The target is an archaeal addiction module toxin of the RelE/StbE family, with this sequence: MSFDIVLTAESEKFIKKCDKQIRNRIIKSLRKLEKEPESGKPLTSILTGLWSLRIGGYRAIYQIKNSELIVVVIKIGHRKNVY

The binder is a 126-residue nanobody, which starts out as: QVQLVESGGGLVQAGGSLRLSCAASGNLSGAPYMGWYRQTPGSQRELVATILVVAGVFAGNTNYVDSVKGRFTISGDNAKNTVYLQMSSLKPEDTAVYYCNLRRVDPDTGIRYEYWGQGTQVTVSS

Here is the predicted structure of the unmutated complex.
């Protein structure tokens, strides 16, 4: 069973600003969620229901919508201490 | 509304190469999947290759059907909103109508949209 990846406008804007190598790495990692949507880390508290995927120096926050078979990538950002 | 315009098909000898193009216009928000399917008479359309399009930027992570791996490459040109299928080492078995496909999901509603081009004939002679 395979999920479609869909990006919010915010996530698209972030990726658009990345250079080609970083952009390709991010997209490659996100596409792994097509078959393994629960491979990230589930979030808790007020973020319960959302997931986090670490992508090198970056992090994607996403939601799994099982009935629609989609993974909505809500935002992507730098991990706080990127060096 | 999305419109897809394919080009690049034709007649080629076995072992030869062709490059198919698919130009997309209209609402491409939500990072659609674009790809190529092919169909022979009497069969269902078969997936050939897919690529994810992010904000008009084509990402390099791609999926291929096994029969074309190593011979076909899907890519894109974000300046032209165009997806390509580079076909090399062509075989008579690759003869088919090739269709460009785009599918997108509205991230707010979850509604799916799917669009097809008119198809372009590829004929590989021995």

The site spans the target's strand from D4 to L7, helical faces carrying E12, K16, R23, I27, R31 and E34, and the stretch from K65 to V72. Residues are numbered sequentially along each chain, not by an antibody scheme. All structures and binding outcomes here are computed, and none is measured. Each candidate applies one or more swaps to the current lead, which at first is the starting nanobody.

The first candidate combines G30Y, V54S and G110S. In the binder, the backbone of G30 (CDR1) hydrogen-bonds to the target's E12, V54 (CDR2) rests against its I15 and I27, and G110 (CDR3) grazes its I70. Make these swaps and predicted binding goes down. No reliable pose emerges. Putting polar serine on a greasy patch could hurt, as could replacing two flexible glycines, but the effects can't be separated.

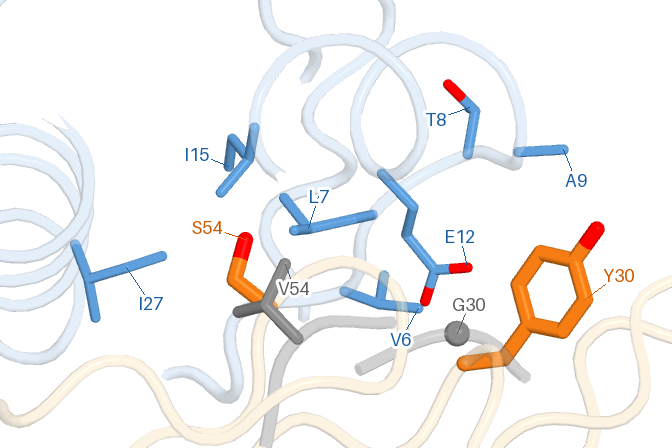
G30Y and V54S laid onto the earlier pose near the target's E12, I15 and I27, with old side chains gray, new ones orange and target residues blue. In every panel, a dashed line is a polar contact in that particular model; the text counts only contacts that most of the models share.

Next comes Y33F in CDR1. The tyrosine lies against the target's D4, I5, R31 and E34, and hydrogen-bonds to E34 and the I5 backbone. Introduce Y33F and what you get is a decline in predicted binding. The model finds no convincing pose. Phenylalanine lacks only the hydroxyl, which suggests that this group helps anchor the binder.

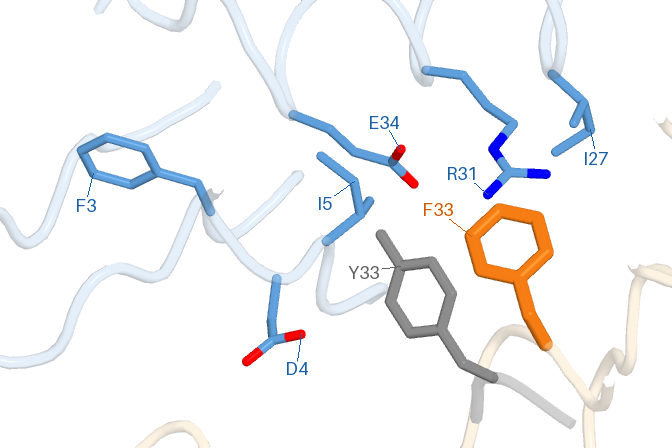
Y33F with the target's D4, I5, R31 and E34.

Another candidate pairs P32A with V57I. The binder's P32, in CDR1, has no lasting target contact, while V57, in CDR2, leans on the target's R23. After these swaps, the binder is predicted to bind more tightly, and both go into the current lead. A32 stays off the target, and the longer I57 reaches its I27 as well as R23. The binder's A31 loses its contacts with the target's L7 and E12, and Y33 stops packing against I5. Extra nonpolar contact may outweigh those losses, though removing the proline could matter too.

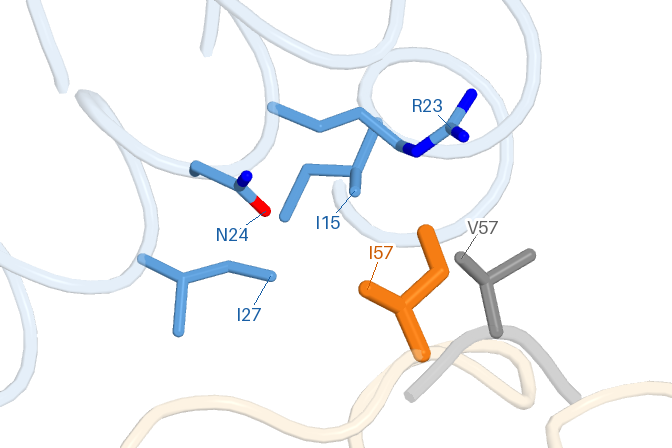
V57I with the target's I15, R23, N24 and I27.

R103Y and R112G change two CDR3 arginines. Both form salt bridges with the target's D4, and R112 also hydrogen-bonds to the target backbone at E68 and L69. The variant shows far poorer predicted binding. It has no dependable pose, plausibly because both positive partners of D4 vanish at once.

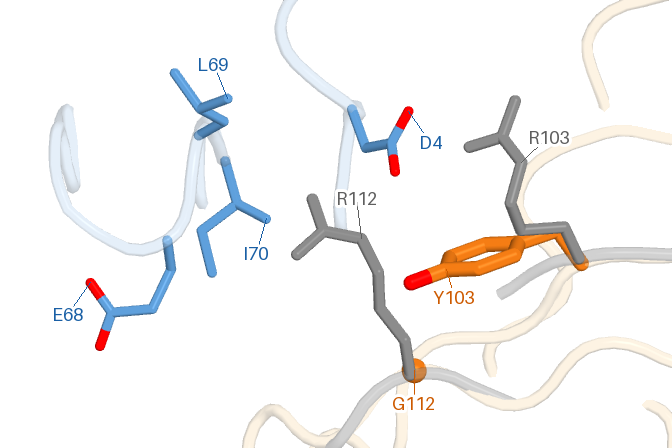
R103Y and R112G laid onto the earlier pose near the target's D4, E68, L69 and I70.

R112Y keeps the binder's R103 and changes only the arginine that ties the target's D4 to its E68 and L69 backbone. With this variant, binding is expected to fall well below that of the current lead. Again no pose is trustworthy. Tyrosine is large but uncharged, and probably cannot replace the several hydrogen bonds that arginine donates.

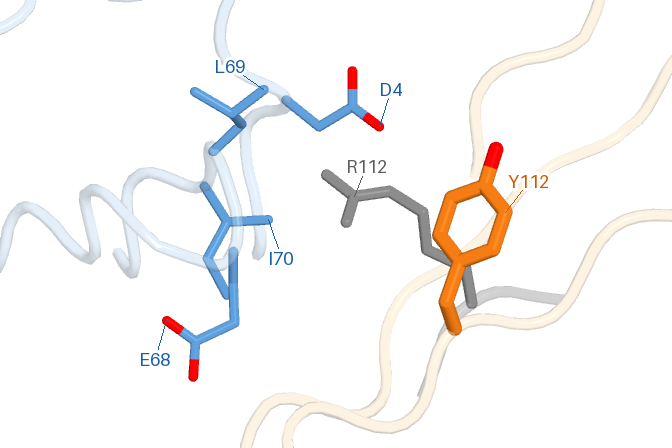
R112Y with the target's D4, E68, L69 and I70.

In CDR1, A31S adds a hydroxyl to an alanine that now just brushes the target's I5 and L7. In the model, this variant seems to bind more strongly, and it becomes the current lead. S31 sits against the target's L7 and hydrogen-bonds to its backbone, while the serine's own backbone bonds to E12, a link the binder's G30 gives up. The binder's Y33 packs against the target's I5 and R31 again, and its T50 gains a hydrogen bond to R31. A small polar side chain appears well suited to this exposed strand edge.

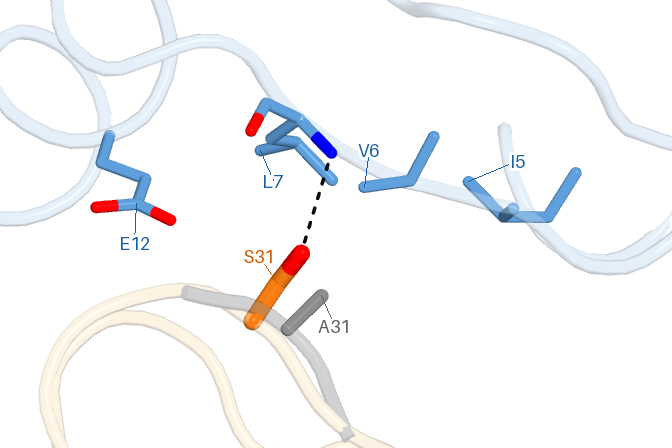
A31S with the target's I5, V6, L7 and E12.

P107A replaces a CDR3 proline that lies against the target's V6 and T8. If you make this swap, predicted binding stays about where it was, and the lead is unchanged. Alanine keeps the V6 contact and loses T8, so that touch seems to count for little.

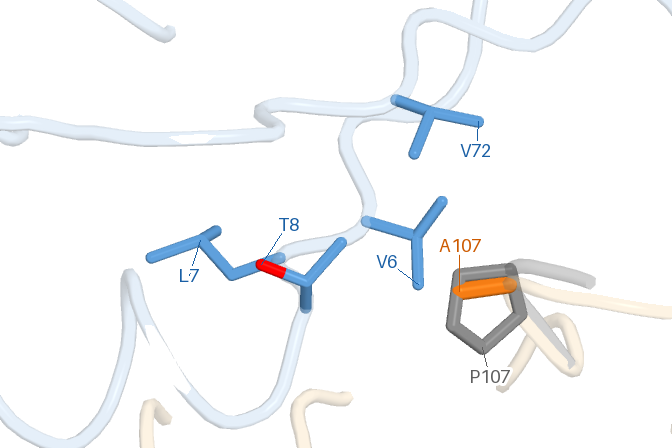
P107A with the target's V6, L7, T8 and V72.

Y33F returns, now on a binder carrying S31. The tyrosine still contacts the target's D4, I5, R31 and E34, with hydrogen bonds to I5 and E34. The result is a steep decline in predicted binding. As before, the model cannot settle on a pose, so the swaps adopted since apparently don't compensate for the missing hydroxyl.

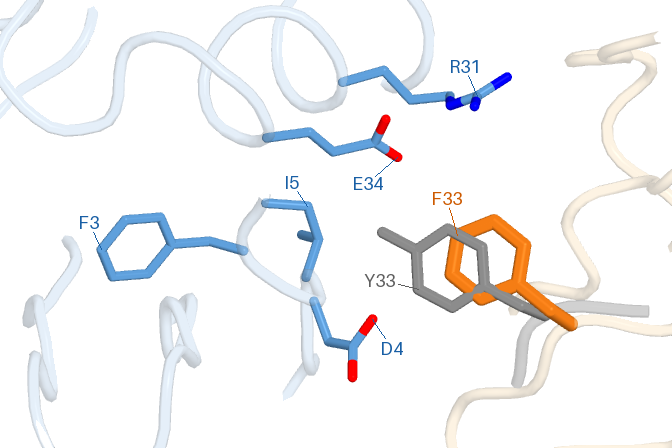
Y33F with the target's F3, D4, I5, R31 and E34.

V105A trims a CDR3 valine that nestles against the target's V6 and I70. After V105A, the binder is expected to bind more tightly, and the swap is kept. Alanine hardly reaches either residue, but the binder's D108 gains a backbone hydrogen bond to the target's K65, and R112 now also packs against D4. Less bulk here may let the loop settle onto its polar partners.

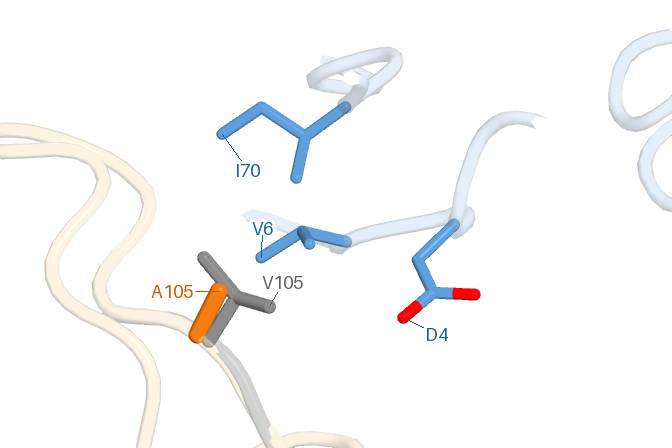
V105A with the target's D4, V6 and I70.

I57R puts a charge in CDR2, where the isoleucine now rests on the target's K16 and R23. This variant shows much poorer modelled binding. The arginine holds no steady contact, and the binder's S31 and Y33 lose some of their packing. Repulsion is a likely cause, since K16 and R23 are both positive, whereas an uncharged side chain can lie along their carbon stems.

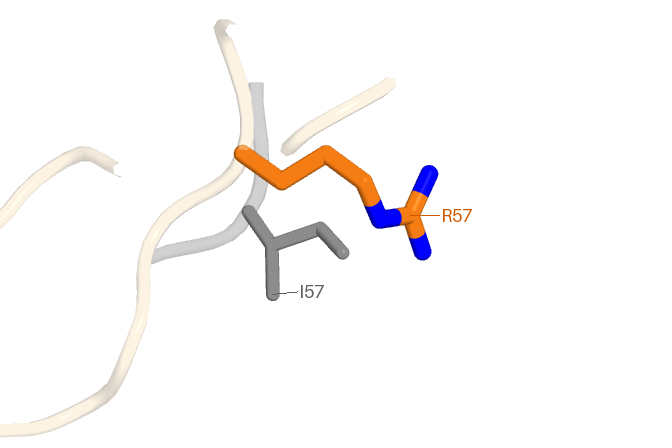
I57R, with the old binder laid onto the new pose.

The next candidate brings V53R, P107A and I111R together. The binder's V53 (CDR2) and I111 (CDR3) have no stable target contacts, while P107 touches the target's V6 and T8 and bonds through its backbone to K65. Binding is expected to increase over the current lead, and all three swaps carry forward. Neither arginine engages the target steadily, and A107 keeps only the K65 bond. The binder's A55 gains packing and a backbone hydrogen bond with the target's E12, while its N63 loses a bond to E34. P107A alone made little difference earlier, but these contacts don't reveal which swap helps.

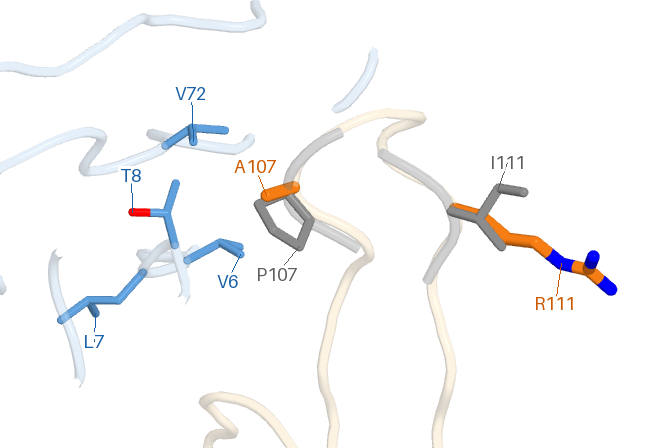
P107A and I111R, with the target's V6, L7, T8 and V72.

Y33H arrives with A55P. The binder's Y33 bridges the target's I5 backbone and E34, and A55, in CDR2, lies against its E12 and K16 with a backbone hydrogen bond to E12. In the model, this variant seems to bind far less strongly than the current lead. H33 keeps the E34 bond but loses the I5 bond and the R31 contact, while P55 merely rests on E12. Histidine may be too short to bridge, and proline has no backbone NH to donate, so either could be responsible.

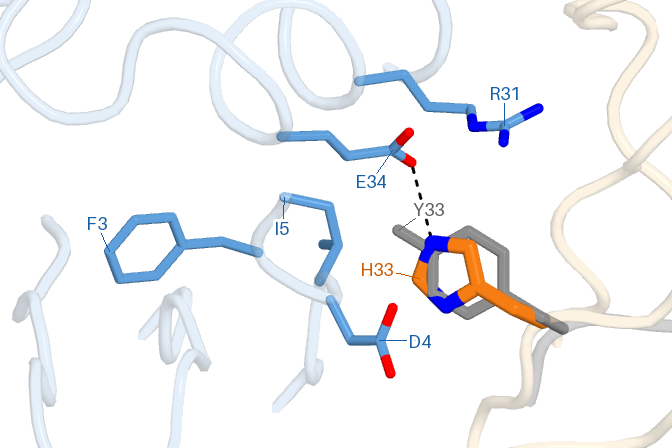
Y33H with the target's D4, I5, R31 and E34.

R112V places a short, branched side chain where the binder's arginine holds the target's D4 and the backbone of E68 and L69. Make this swap and predicted binding drops sharply. Valine only skims D4, presumably lacking the reach and charge for those bonds.

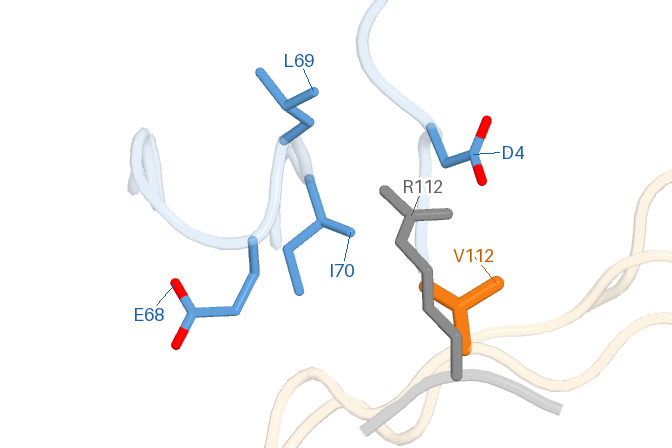
R112V with the target's D4, E68, L69 and I70.

Another candidate combines I57V, A105V and R111E. The binder's I57 contacts the target's K16 and R23, A105 grazes its V6 and I70, and R111 has no steady partner. What you get is a large decline in predicted binding. V57 keeps only R23, V105 presses on V6 and I70 again, and E111 finds no partner. The binder's A107 also loses its bond to the target's K65. This fits the earlier preference for alanine at 105, though the other two swaps may contribute.

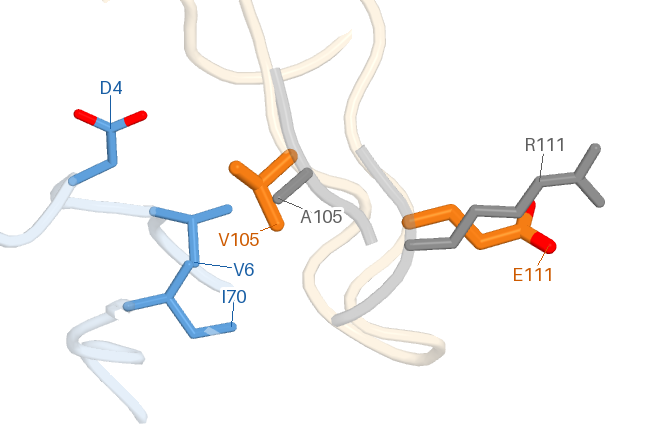
A105V and R111E, with the target's D4, V6 and I70.

Y33W, A107V and T109F each enlarge a binder side chain. Y33 hydrogen-bonds to the target's I5 and E34, the A107 backbone bonds to its K65, and T109, in CDR3, lightly touches K65 and E68. After these swaps, the binder is predicted to bind far more loosely. No credible pose appears. Losing the tyrosine hydroxyl could be enough, but crowding in CDR3 can't be excluded.

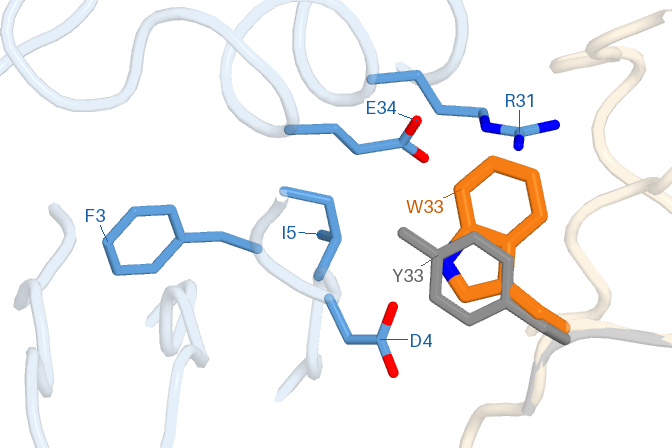
Y33W laid onto the earlier pose near the target's D4, I5, R31 and E34.

R103A and T109Y both fall in CDR3, where R103 forms a salt bridge with the target's D4 and T109 brushes its K65 and E68. The variant shows much poorer predicted binding. A103 loses touch with the target, Y109 stays as peripheral as the threonine was, and the binder's I57 slips off the target's K16. The missing salt bridge is the likelier cause, although R103A isn't tested alone.

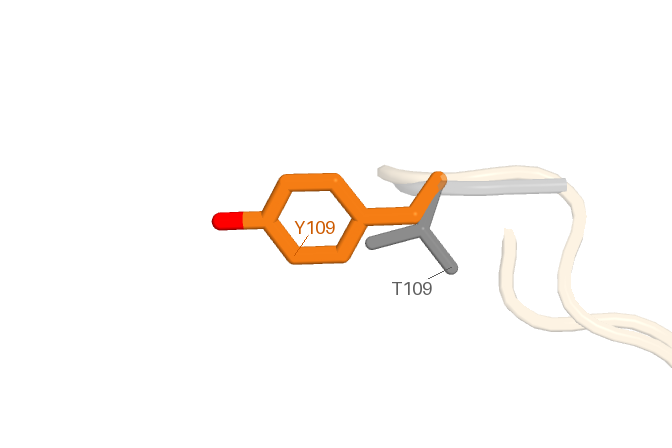
Close-up of T109Y on the binder.

S31Y, I51M and R112P span all three CDRs. The binder's S31 bonds to the target's L7 and E12, I51 just reaches its R31, and R112 holds D4, E68 and L69. Binding is expected to decrease relative to the current lead. The pose shifts, with Y31 lying against the target's I5, L7, L30 and E34 and hydrogen-bonding to E34. M51 and P112 make no steady contact, and the binder's Y33 loses its hold on the target's D4 and I5. The new tyrosine's contacts apparently don't repay the anchors lost.

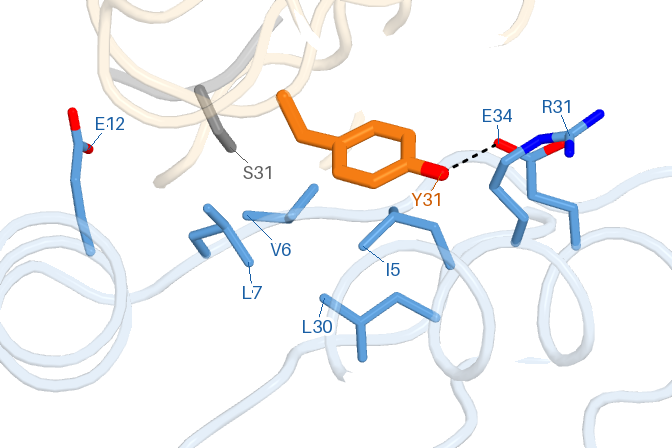
S31Y with the target's I5, L7, E12, L30 and E34.

S31I replaces the binder serine that hydrogen-bonds to the target's L7 backbone and, through its own backbone, to E12. In the model, this variant seems to bind much less strongly. Isoleucine packs against the target's I5 and L7 but makes neither bond. The binder's Y33 loses packing on I5 and R31, and T50 loses its bond to R31. Nonpolar bulk here probably disturbs its neighbors as well as giving up the hydroxyl.

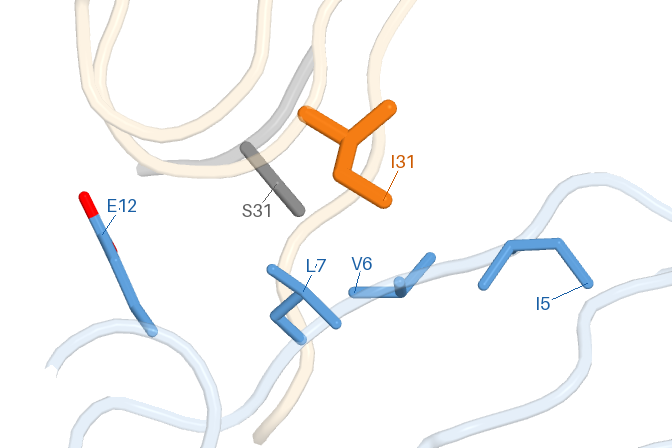
S31I with the target's I5, V6, L7 and E12.

R112I offers a larger nonpolar group than valine in place of the binder's links to the target's D4, E68 and L69. If you make this swap, predicted binding falls a long way. Isoleucine only grazes D4 and I70, suggesting that nearby greasy surface is no substitute for arginine's polar bonds.

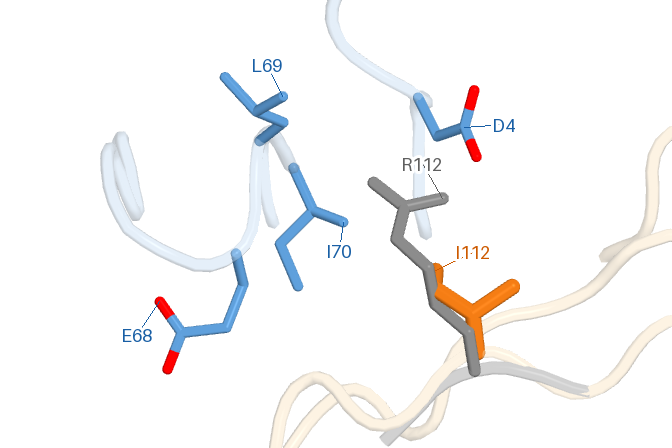
R112I with the target's D4, E68, L69 and I70.

The best design overall carries A31S, P32A, V53R, V57I, V105A, P107A and I111R. It has a confidently modelled interface and is predicted to bind far better than the starting nanobody. Its sequence is: QVQLVESGGGLVQAGGSLRLSCAASGNLSGSAYMGWYRQTPGSQRELVATILRVAGIFAGNTNYVDSVKGRFTISGDNAKNTVYLQMSSLKPEDTAVYYCNLRRADADTGRRYEYWGQGTQVTVSS

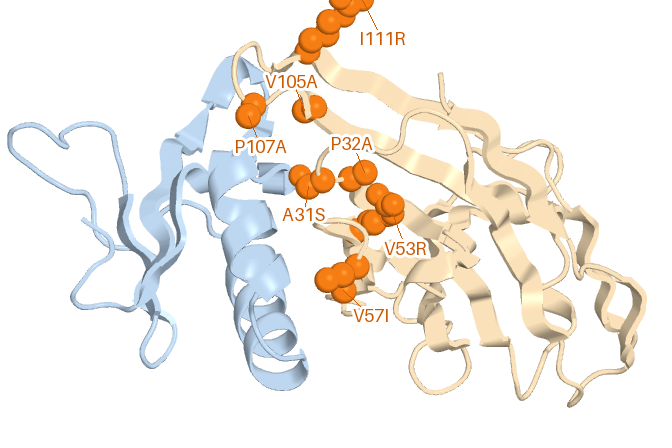
The whole final complex, with the target pale blue, the binder pale orange and the side chains that differ from the start as orange spheres.

For this target, the predictions favor a binder with well-placed polar anchors. They call for tyrosine at binder position 33, bridging the target's I5 backbone and E34, and small, polar serine at 31, bonding to the L7 backbone. They want arginine at 112, tying the target's D4 to the backbone of E68 and L69, and probably a second arginine at 103, though that one is never changed alone.

Around those anchors, the favored design lays modest nonpolar side chains at binder positions 52, 54, 55, 57 and 59 across the target's helices, and keeps 105 as small as alanine. The predictions discourage losing the hydroxyl at 33, adding bulk at 31, replacing R112 with an uncharged residue, or pointing a positive charge from 57 toward the target's K16 and R23.